This site on a PemK/MazF family toxin from Fructobacillus posed a mixed chemical problem. It set a tryptophan and several isoleucines beside positively charged arginines and exposed backbone, so a binder had to cover greasy surface without stranding polar groups. All structures and effects on binding below were computational estimates, untested by experiment.

Target sequence: MYRPRQGDIIWLDFDPALGIEIKKRRPALVVSSNKFHVITKMVLVVPITSQLRKWKSRFLLNGYQVKGQVNTNQLYSFDLSQRRPIFIQKFKKQDFYQVMDLIHGNFDDSSIHKKKPLGLFLFHLNTLPNKSGTRIIRVI

Starting nanobody: QVQLVESGGGLVQVGGSLRLSCVVSGSTFSLLLMGWYRQAPGKRREMVADIVINGNTRYAGSVKGRFTISRDNAKKTSYLQMNNVKPEDTGVYYCRLQDYGSYWGQGTQVTVSS

Computed backbone of the complex, before any changes:
Amino acid sequence: MYRPRQGDIIWLDFDPALGIEIKKRRPALVVSSNKFHVITKMVLVVPITSQLRKWKSRFLLNGYQVKGQVNTNQLYSFDLSQRRPIFIQKFKKQDFYQVMDLIHGNFDDSSIHKKKPLGLFLFHLNTLPNKSGTRIIRVI
Amino acid sequence: QVQLVESGGGLVQVGGSLRLSCVVSGSTFSLLLMGWYRQAPGKRREMVADIVINGNTRYAGSVKGRFTISRDNAKKTSYLQMNNVKPEDTGVYYCRLQDYGSYWGQGTQVTVSS
Repeated sequence: MYRPRQGDIIWLDFDPALGIEIKKRRPALVVSSNKFHVITKMVLVVPITSQLRKWKSRFLLNGYQVKGQVNTNQLYSFDLSQRRPIFIQKFKKQDFYQVMDLIHGNFDDSSIHKKKPLGLFLFHLNTLPNKSGTRIIRVI
Repeated sequence: QVQLVESGGGLVQVGGSLRLSCVVSGSTFSLLLMGWYRQAPGKRREMVADIVINGNTRYAGSVKGRFTISRDNAKKTSYLQMNNVKPEDTGVYYCRLQDYGSYWGQGTQVTVSS
């Protein structure tokens, strides 16, 4: 049985999905730590999309077998046991740090520097539980 | 538009060998997973083998050790080498490409005769 590790590019089922959630089978980057996987039996992923955008939240894949952009706006929490994960390749370490910076920015609602008060940040994440136990996390 | 064309099907004697080919043409983004499925009359289509772009393979239990899937990424082609064929291998064999989309070939008939 394949056990996902941080920095793996995997291909998996995103269904069932509702609304604007990613649907069908798509590649994704595993961003959660291996310790998180062991403790929670969940995996946090961000999808990779072929629909290219000029958005700051997009990380274009260069030098990978998988083509597309990492979409850091859509962080998913999955139990992969029912989502048929297939390992594709490892993400490059320096690219992983850049993606994590983009994801981190989704949790930081302040320009914490000389022009804004400290302590302003988003405490509440909207999660959308479904019947499969999957939680979908969006940061607005 | 993406097109998949199978070739190499036909009549083969029990215990014999046959090689199927599937060529992908048209505009594709990636060739993440190439595979072969089969359908016997009155049965649902079943997975036979697939191969990930990284080279990893999977096989149905009924064909493991007898069939070998391979791919040539430069030619956008997958191959299914069928060895020691059995009557239950008779059916229409379909190639499949799974990427951001899912695409099927039209199928090629394989008939195993005694």

Numbering runs sequentially along each chain, not by an antibody scheme. Every substitution was made in the binder, whose binding loops are CDR1, CDR2 and CDR3. The starting design was the first running best.

## Variant 1: positions 53 and 54

Consider leucine in place of Ile53 and glutamate in place of Asn54, both in CDR2. The pair was predicted to hurt binding greatly. Ile53 had rested against target Gln65, and Asn54 had hydrogen-bonded to the backbone of target Phe87 and Ile88. No reliable pose emerged to show which change mattered.

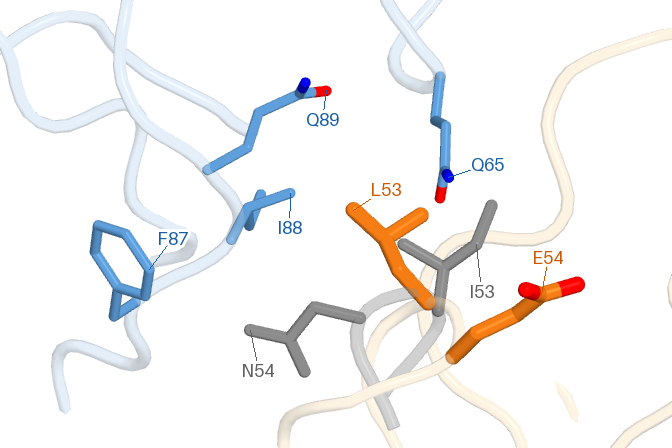
Leu53 and Glu54 near target Gln65, Phe87 and Ile88, with old side chains gray, new ones orange and target residues blue. Only one of the repeated predictions is pictured each time, with dashes for its possible hydrogen bonds; the text goes by what most predictions agree on, which may be fewer bonds.

## Variant 2: positions 53, 54 and 100

The variant with phenylalanine in place of Ile53, tryptophan in place of Asn54 and valine in place of Tyr100 was a far weaker predicted binder. In CDR3, Tyr100 had touched target Arg26, Pro27 and Ile48 through Ser50, and hydrogen-bonded to the backbone of target Lys67. Valine probably lacked that reach, but the complex could not be placed confidently.

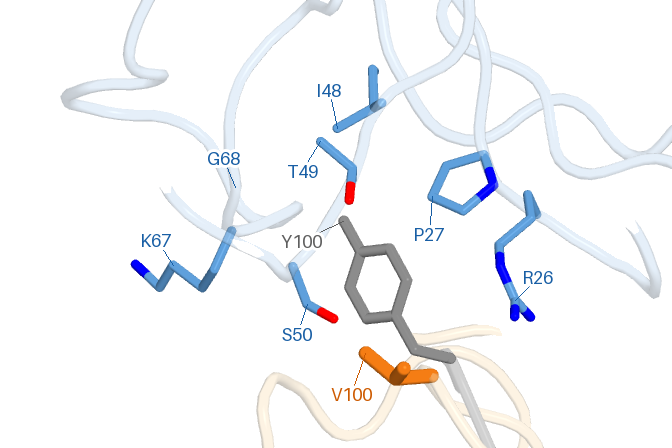
Val100, overlaid on the earlier pose, with target Arg26, Pro27 and Lys67.

## Variant 3: position 102

Aspartate in place of Ser102, in CDR3, appeared to leave predicted binding about the same. Neither side chain steadily touched the target. Binder Ser30 gained a hydrogen bond to the backbone of target Gln65, but the starting design remained the running best.

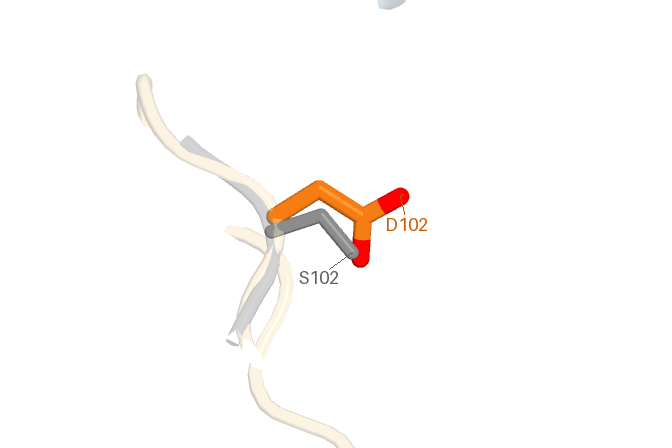
Asp102, with no target residue close enough to draw.

## Variant 4: position 53

The model said that threonine in place of Ile53 severely weakened the interface. No trustworthy pose remained. Threonine is branched like isoleucine but smaller and polar, so the contact with target Gln65 may have depended on isoleucine's particular hydrocarbon shape.

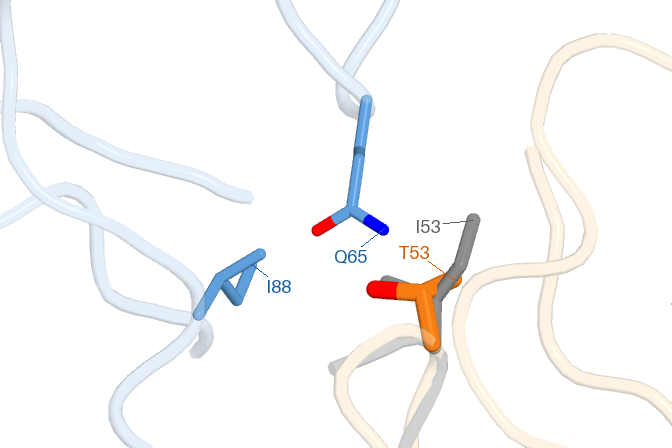
Thr53, overlaid on the earlier pose, with target Gln65 and Ile88.

## Variant 5: positions 33, 50 and 54

Take methionine in place of Leu33, glutamate in place of Asp50 and serine in place of Asn54. Together they helped predicted binding, giving a new running best. In CDR2, Glu50 formed a salt bridge with target Arg25, which the shorter aspartate had not. In CDR1, Met33 kept leucine's contact with target Trp11. Ser54 retained the backbone hydrogen bond to target Ile88, while binder Asn56 took over the one to target Phe87. No substitution could be credited alone.

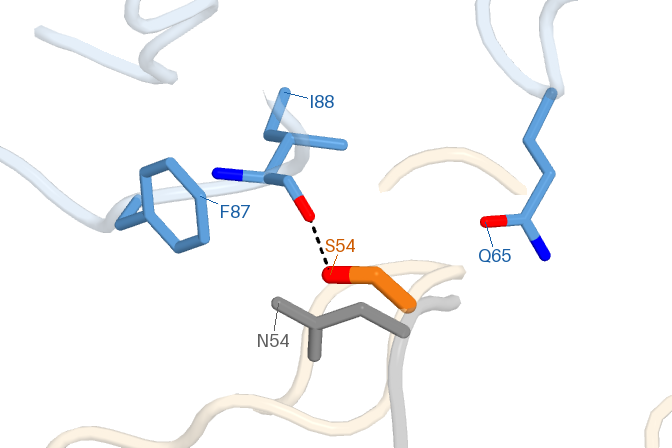
Ser54 with target Gln65, Phe87 and Ile88.

## Variant 6: positions 33, 100 and 102

With serine in place of Met33, phenylalanine in place of Tyr100 and glycine in place of Ser102, the modeled binder was much weaker than the running best. Ser33 still touched target Trp11 and added a hydrogen bond, and position 102 stayed out of contact. Phe100 lost all of tyrosine's steady contacts, hinting that a polar tip helped anchor this position.

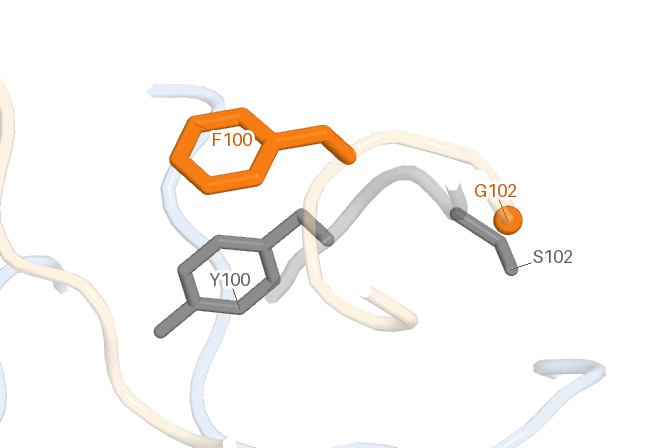
Phe100 and Gly102, with the old binder overlaid on the new pose and no target residue close enough to draw.

## Variant 7: positions 33, 58 and 99

Isoleucine in place of Met33, tryptophan in place of Arg58 and isoleucine in place of Asp99 appeared to impair predicted binding sharply. In CDR2, Arg58 had lain against target Arg84 and Ile86, while Asp99 in CDR3 had only grazed the target. Without a dependable pose, the cause stayed unresolved.

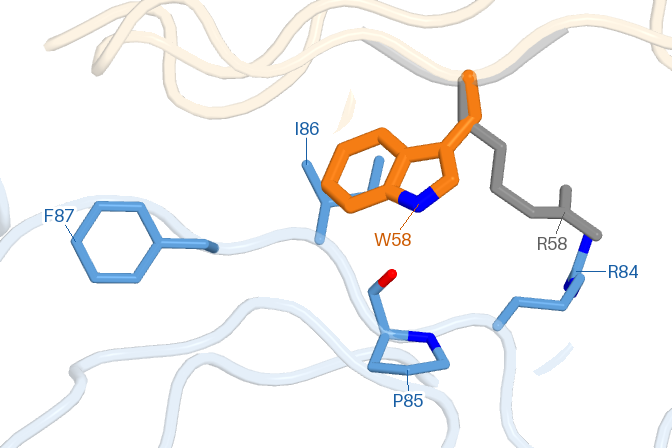
Trp58, overlaid on the earlier pose, with target Arg84 and Ile86.

## Variant 8: position 100

According to the model, glutamate in place of Tyr100 left the interface about as strong. It gave up tyrosine's contacts with target Pro27 and Lys67, but formed a salt bridge with target Arg26 and hydrogen bonds to target Thr49 and Ser50. These polar bonds apparently compensated for the ring. The running best kept tyrosine.

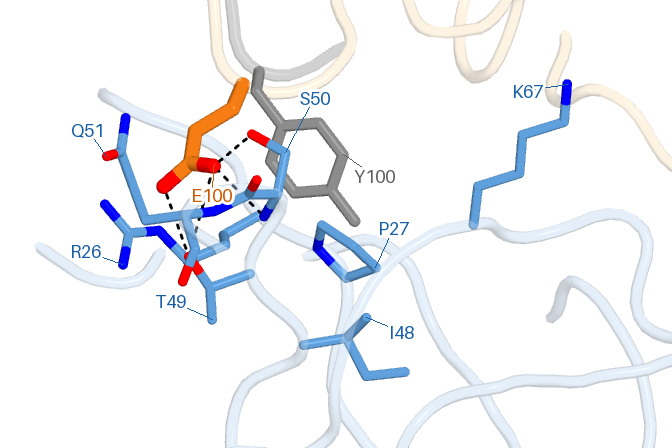
Glu100 with target Arg26, Thr49 and Ser50.

## Variant 9: position 102

Consider aspartate in place of Ser102 again, now on the current running best. It helped predicted binding and was carried forward. Asp102 made no steady target contact, and binder Trp104 lost its contact with target Ile22, so the contacts did not explain the gain. The substitution's effect seemed to depend on its background.

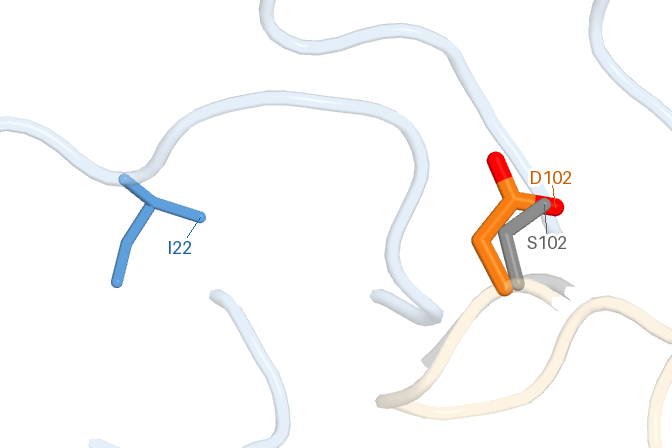
Asp102 with target Ile22.

## Variant 10: positions 50, 53 and 100

The variant with glutamine in place of Glu50, asparagine in place of Ile53 and glutamine in place of Tyr100 was expected to bind far more weakly. Its pose was uncertain. Neutral glutamine could not keep the salt bridge to target Arg25, though either other substitution could also have been responsible.

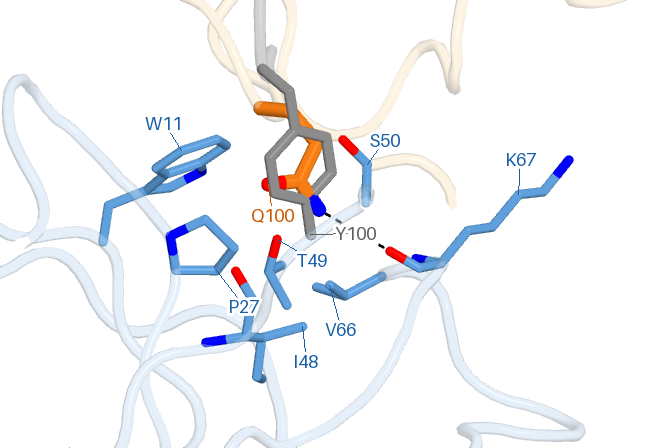
Gln100 with target Pro27, Thr49, Ser50 and Lys67.

## Variant 11: positions 30 and 54

Asparagine in place of Ser30 and threonine in place of Ser54 appeared to improve predicted binding, and both entered the running best. In CDR1, Ser30 had merely brushed target Lys67. The longer Asn30 hydrogen-bonded to the backbone of target Gln65 and Lys67 and touched target Val66. Thr54, with an extra methyl group, kept the hydrogen bond to target Ile88 and added packing against target Gln65. Either or both could have contributed.

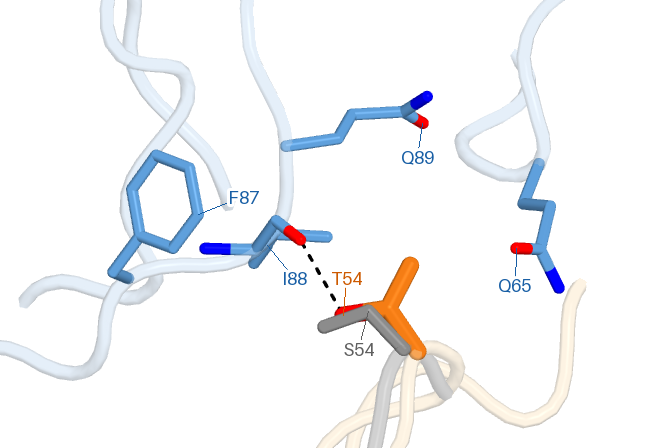
Thr54 with target Gln65 and Ile88.

## Variant 12: position 58

The model indicated that tryptophan in place of Arg58 greatly weakened the interface. The ring still met target Arg84 and Ile86, and it removed a positive charge near target Arg25 and Arg84. Binder Glu50 even gained a salt bridge to target Arg84. Binder Gln98 lost its hydrogen bond to target Arg25, but the contacts hardly explained so large a drop.

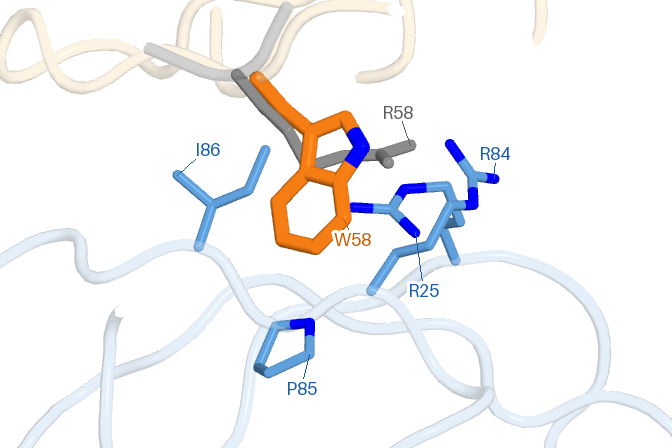
Trp58 with target Arg25, Arg84 and Ile86.

## Variant 13: positions 29 and 98

Now take glutamate in place of Phe29, in CDR1, and aspartate in place of Gln98, in CDR3. They hurt predicted binding badly. Phe29 had lain against target Ser50 and Lys67, whereas Glu29 only skimmed the lysine. Asp98 exchanged glutamine's hydrogen bond to target Arg25 for a salt bridge with target Arg26, which apparently could not offset the lost contacts.

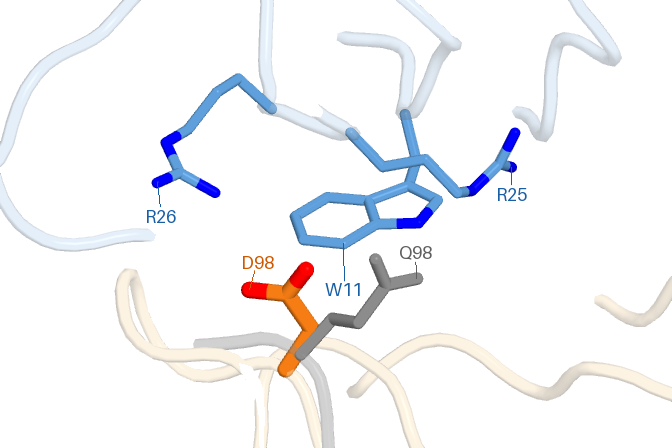
Asp98 with target Trp11, Arg25 and Arg26.

## Variant 14: positions 29, 50 and 100

The variant with serine in place of Phe29, aspartate in place of Glu50 and isoleucine in place of Tyr100 was a much weaker predicted binder. No credible pose was found. Removing two contacting rings and shortening the acid that reached target Arg25 were all plausible causes.

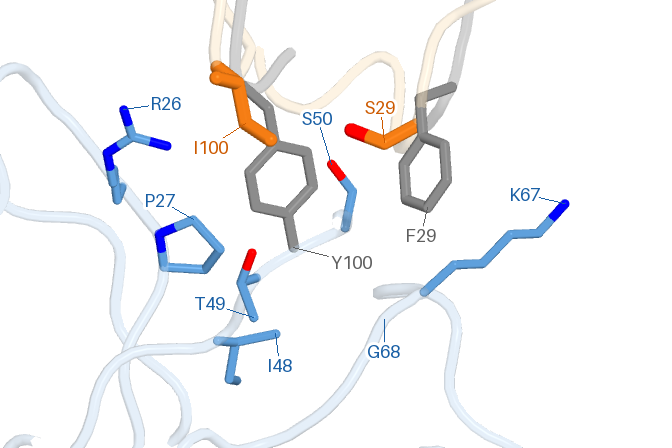
Ile100 and Ser29 with target Arg26, Ser50 and Lys67.

## Variant 15: positions 30 and 32

Tryptophan in place of Asn30 and glutamine in place of Leu32, both in CDR1, appeared to impair modeled binding severely. Trp30 touched target Ser50 and Lys67 but lost asparagine's backbone hydrogen bonds. Leu32 had spanned target Trp11, Pro27 and Val66. Gln32 retained only the tryptophan, perhaps because an amide suited this nonpolar patch poorly.

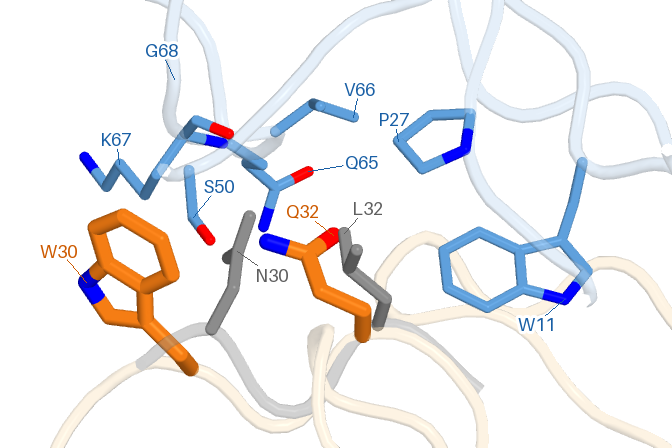
Trp30 and Gln32 with target Trp11, Pro27, Val66 and Lys67.

## Variant 16: positions 30 and 100

In the model, valine in place of Asn30 and glutamine in place of Tyr100 greatly weakened the interface. No convincing pose remained. Valine's side chain could not hydrogen-bond to the target backbone, and glutamine offered neither tyrosine's ring nor glutamate's charge, so both were suspects.

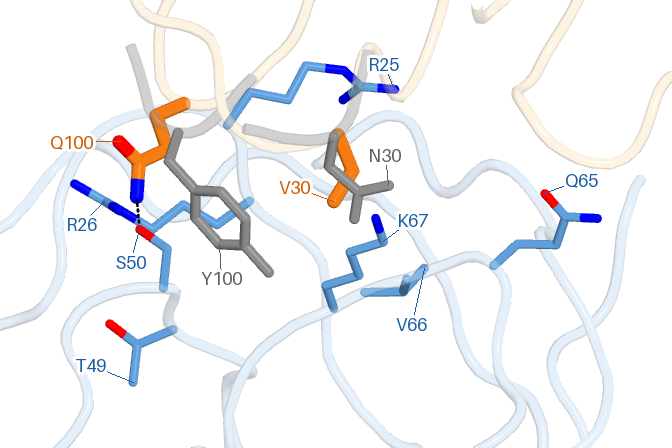
Gln100 and Val30 with target Arg26, Ser50, Gln65 and Lys67.

## Variant 17: positions 29 and 58

Consider leucine in place of Phe29 and tyrosine in place of Arg58. They were predicted to hurt binding greatly. Leu29 made no steady contact, suggesting that hydrophobicity alone could not replace the ring. Tyr58 kept target Ile86 and hydrogen-bonded to the backbone of target Phe87, but left target Arg84. Binder Glu50 also lost its salt bridge.

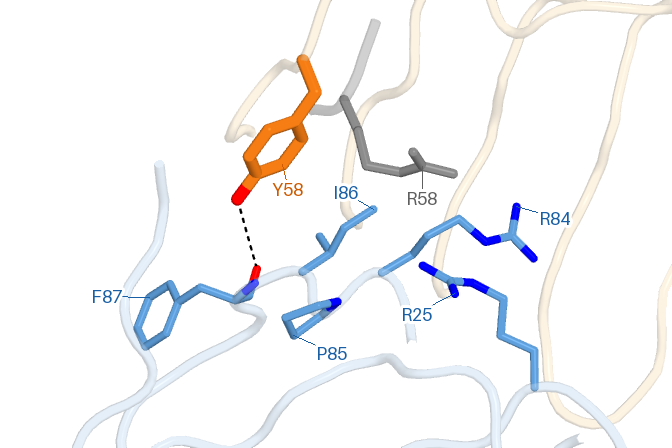
Tyr58 with target Arg84, Ile86 and Phe87.

## Variant 18: positions 32, 50 and 100

The variant with proline in place of Leu32, proline in place of Glu50 and leucine in place of Tyr100 was a far weaker predicted binder. Pro32 kept only target Trp11, Pro50 touched target Ile86 but could form no salt bridge, and Leu100 traded tyrosine's contacts for target Gln51. The prolines may also have strained the backbone.

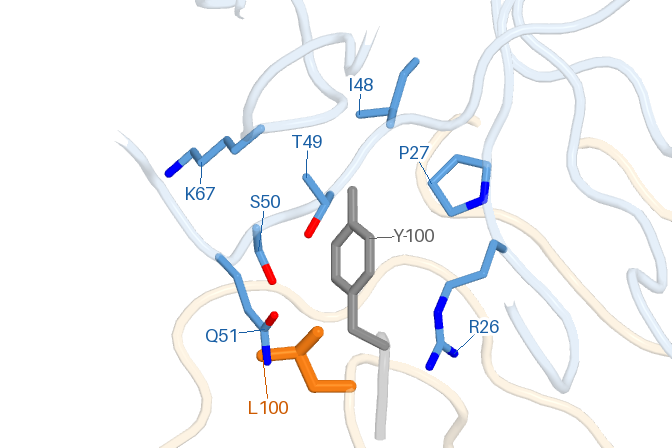
Leu100 with target Arg26, Ser50 and Gln51.

## What the target wanted

Variant 11 was the overall best, with a confidently modeled interface and far better predicted binding than the start. It carried the binder substitutions Asn30, Met33, Glu50, Thr54 and Asp102.

Final nanobody: QVQLVESGGGLVQVGGSLRLSCVVSGSTFNLLMMGWYRQAPGKRREMVAEIVITGNTRYAGSVKGRFTISRDNAKKTSYLQMNNVKPEDTGVYYCRLQDYGDYWGQGTQVTVSS

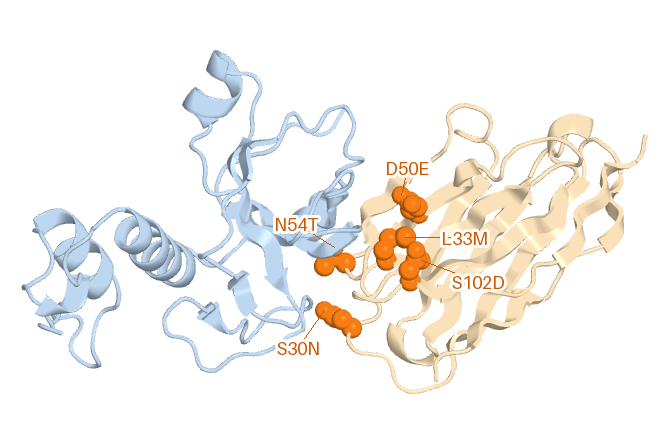
The final complex, with the target pale blue, the binder pale orange and side chains that differ from the start as orange spheres.

The predictions favored nonpolar cover for target Trp11 from binder Leu32, Met33 and Val52, a ring at binder position 29, and isoleucine at 53 against target Gln65. Exposed target backbone suited compact hydrogen-bonding side chains: binder Asn30, Thr54 and Asn56. Target Arg25 was best met by binder Glu50 and Gln98. Binder position 100 accepted a long side chain with a polar tip, tyrosine or glutamate, and aspartate at 102 helped in one background for unclear reasons.

The clearest things to avoid were threonine at 53 and tryptophan at 58, where arginine was preferred despite nearby like charges. Designs that removed Phe29, Leu32 or Glu50, or put a nonpolar residue or glutamine at 100, also fared poorly in the predictions, though always alongside other substitutions.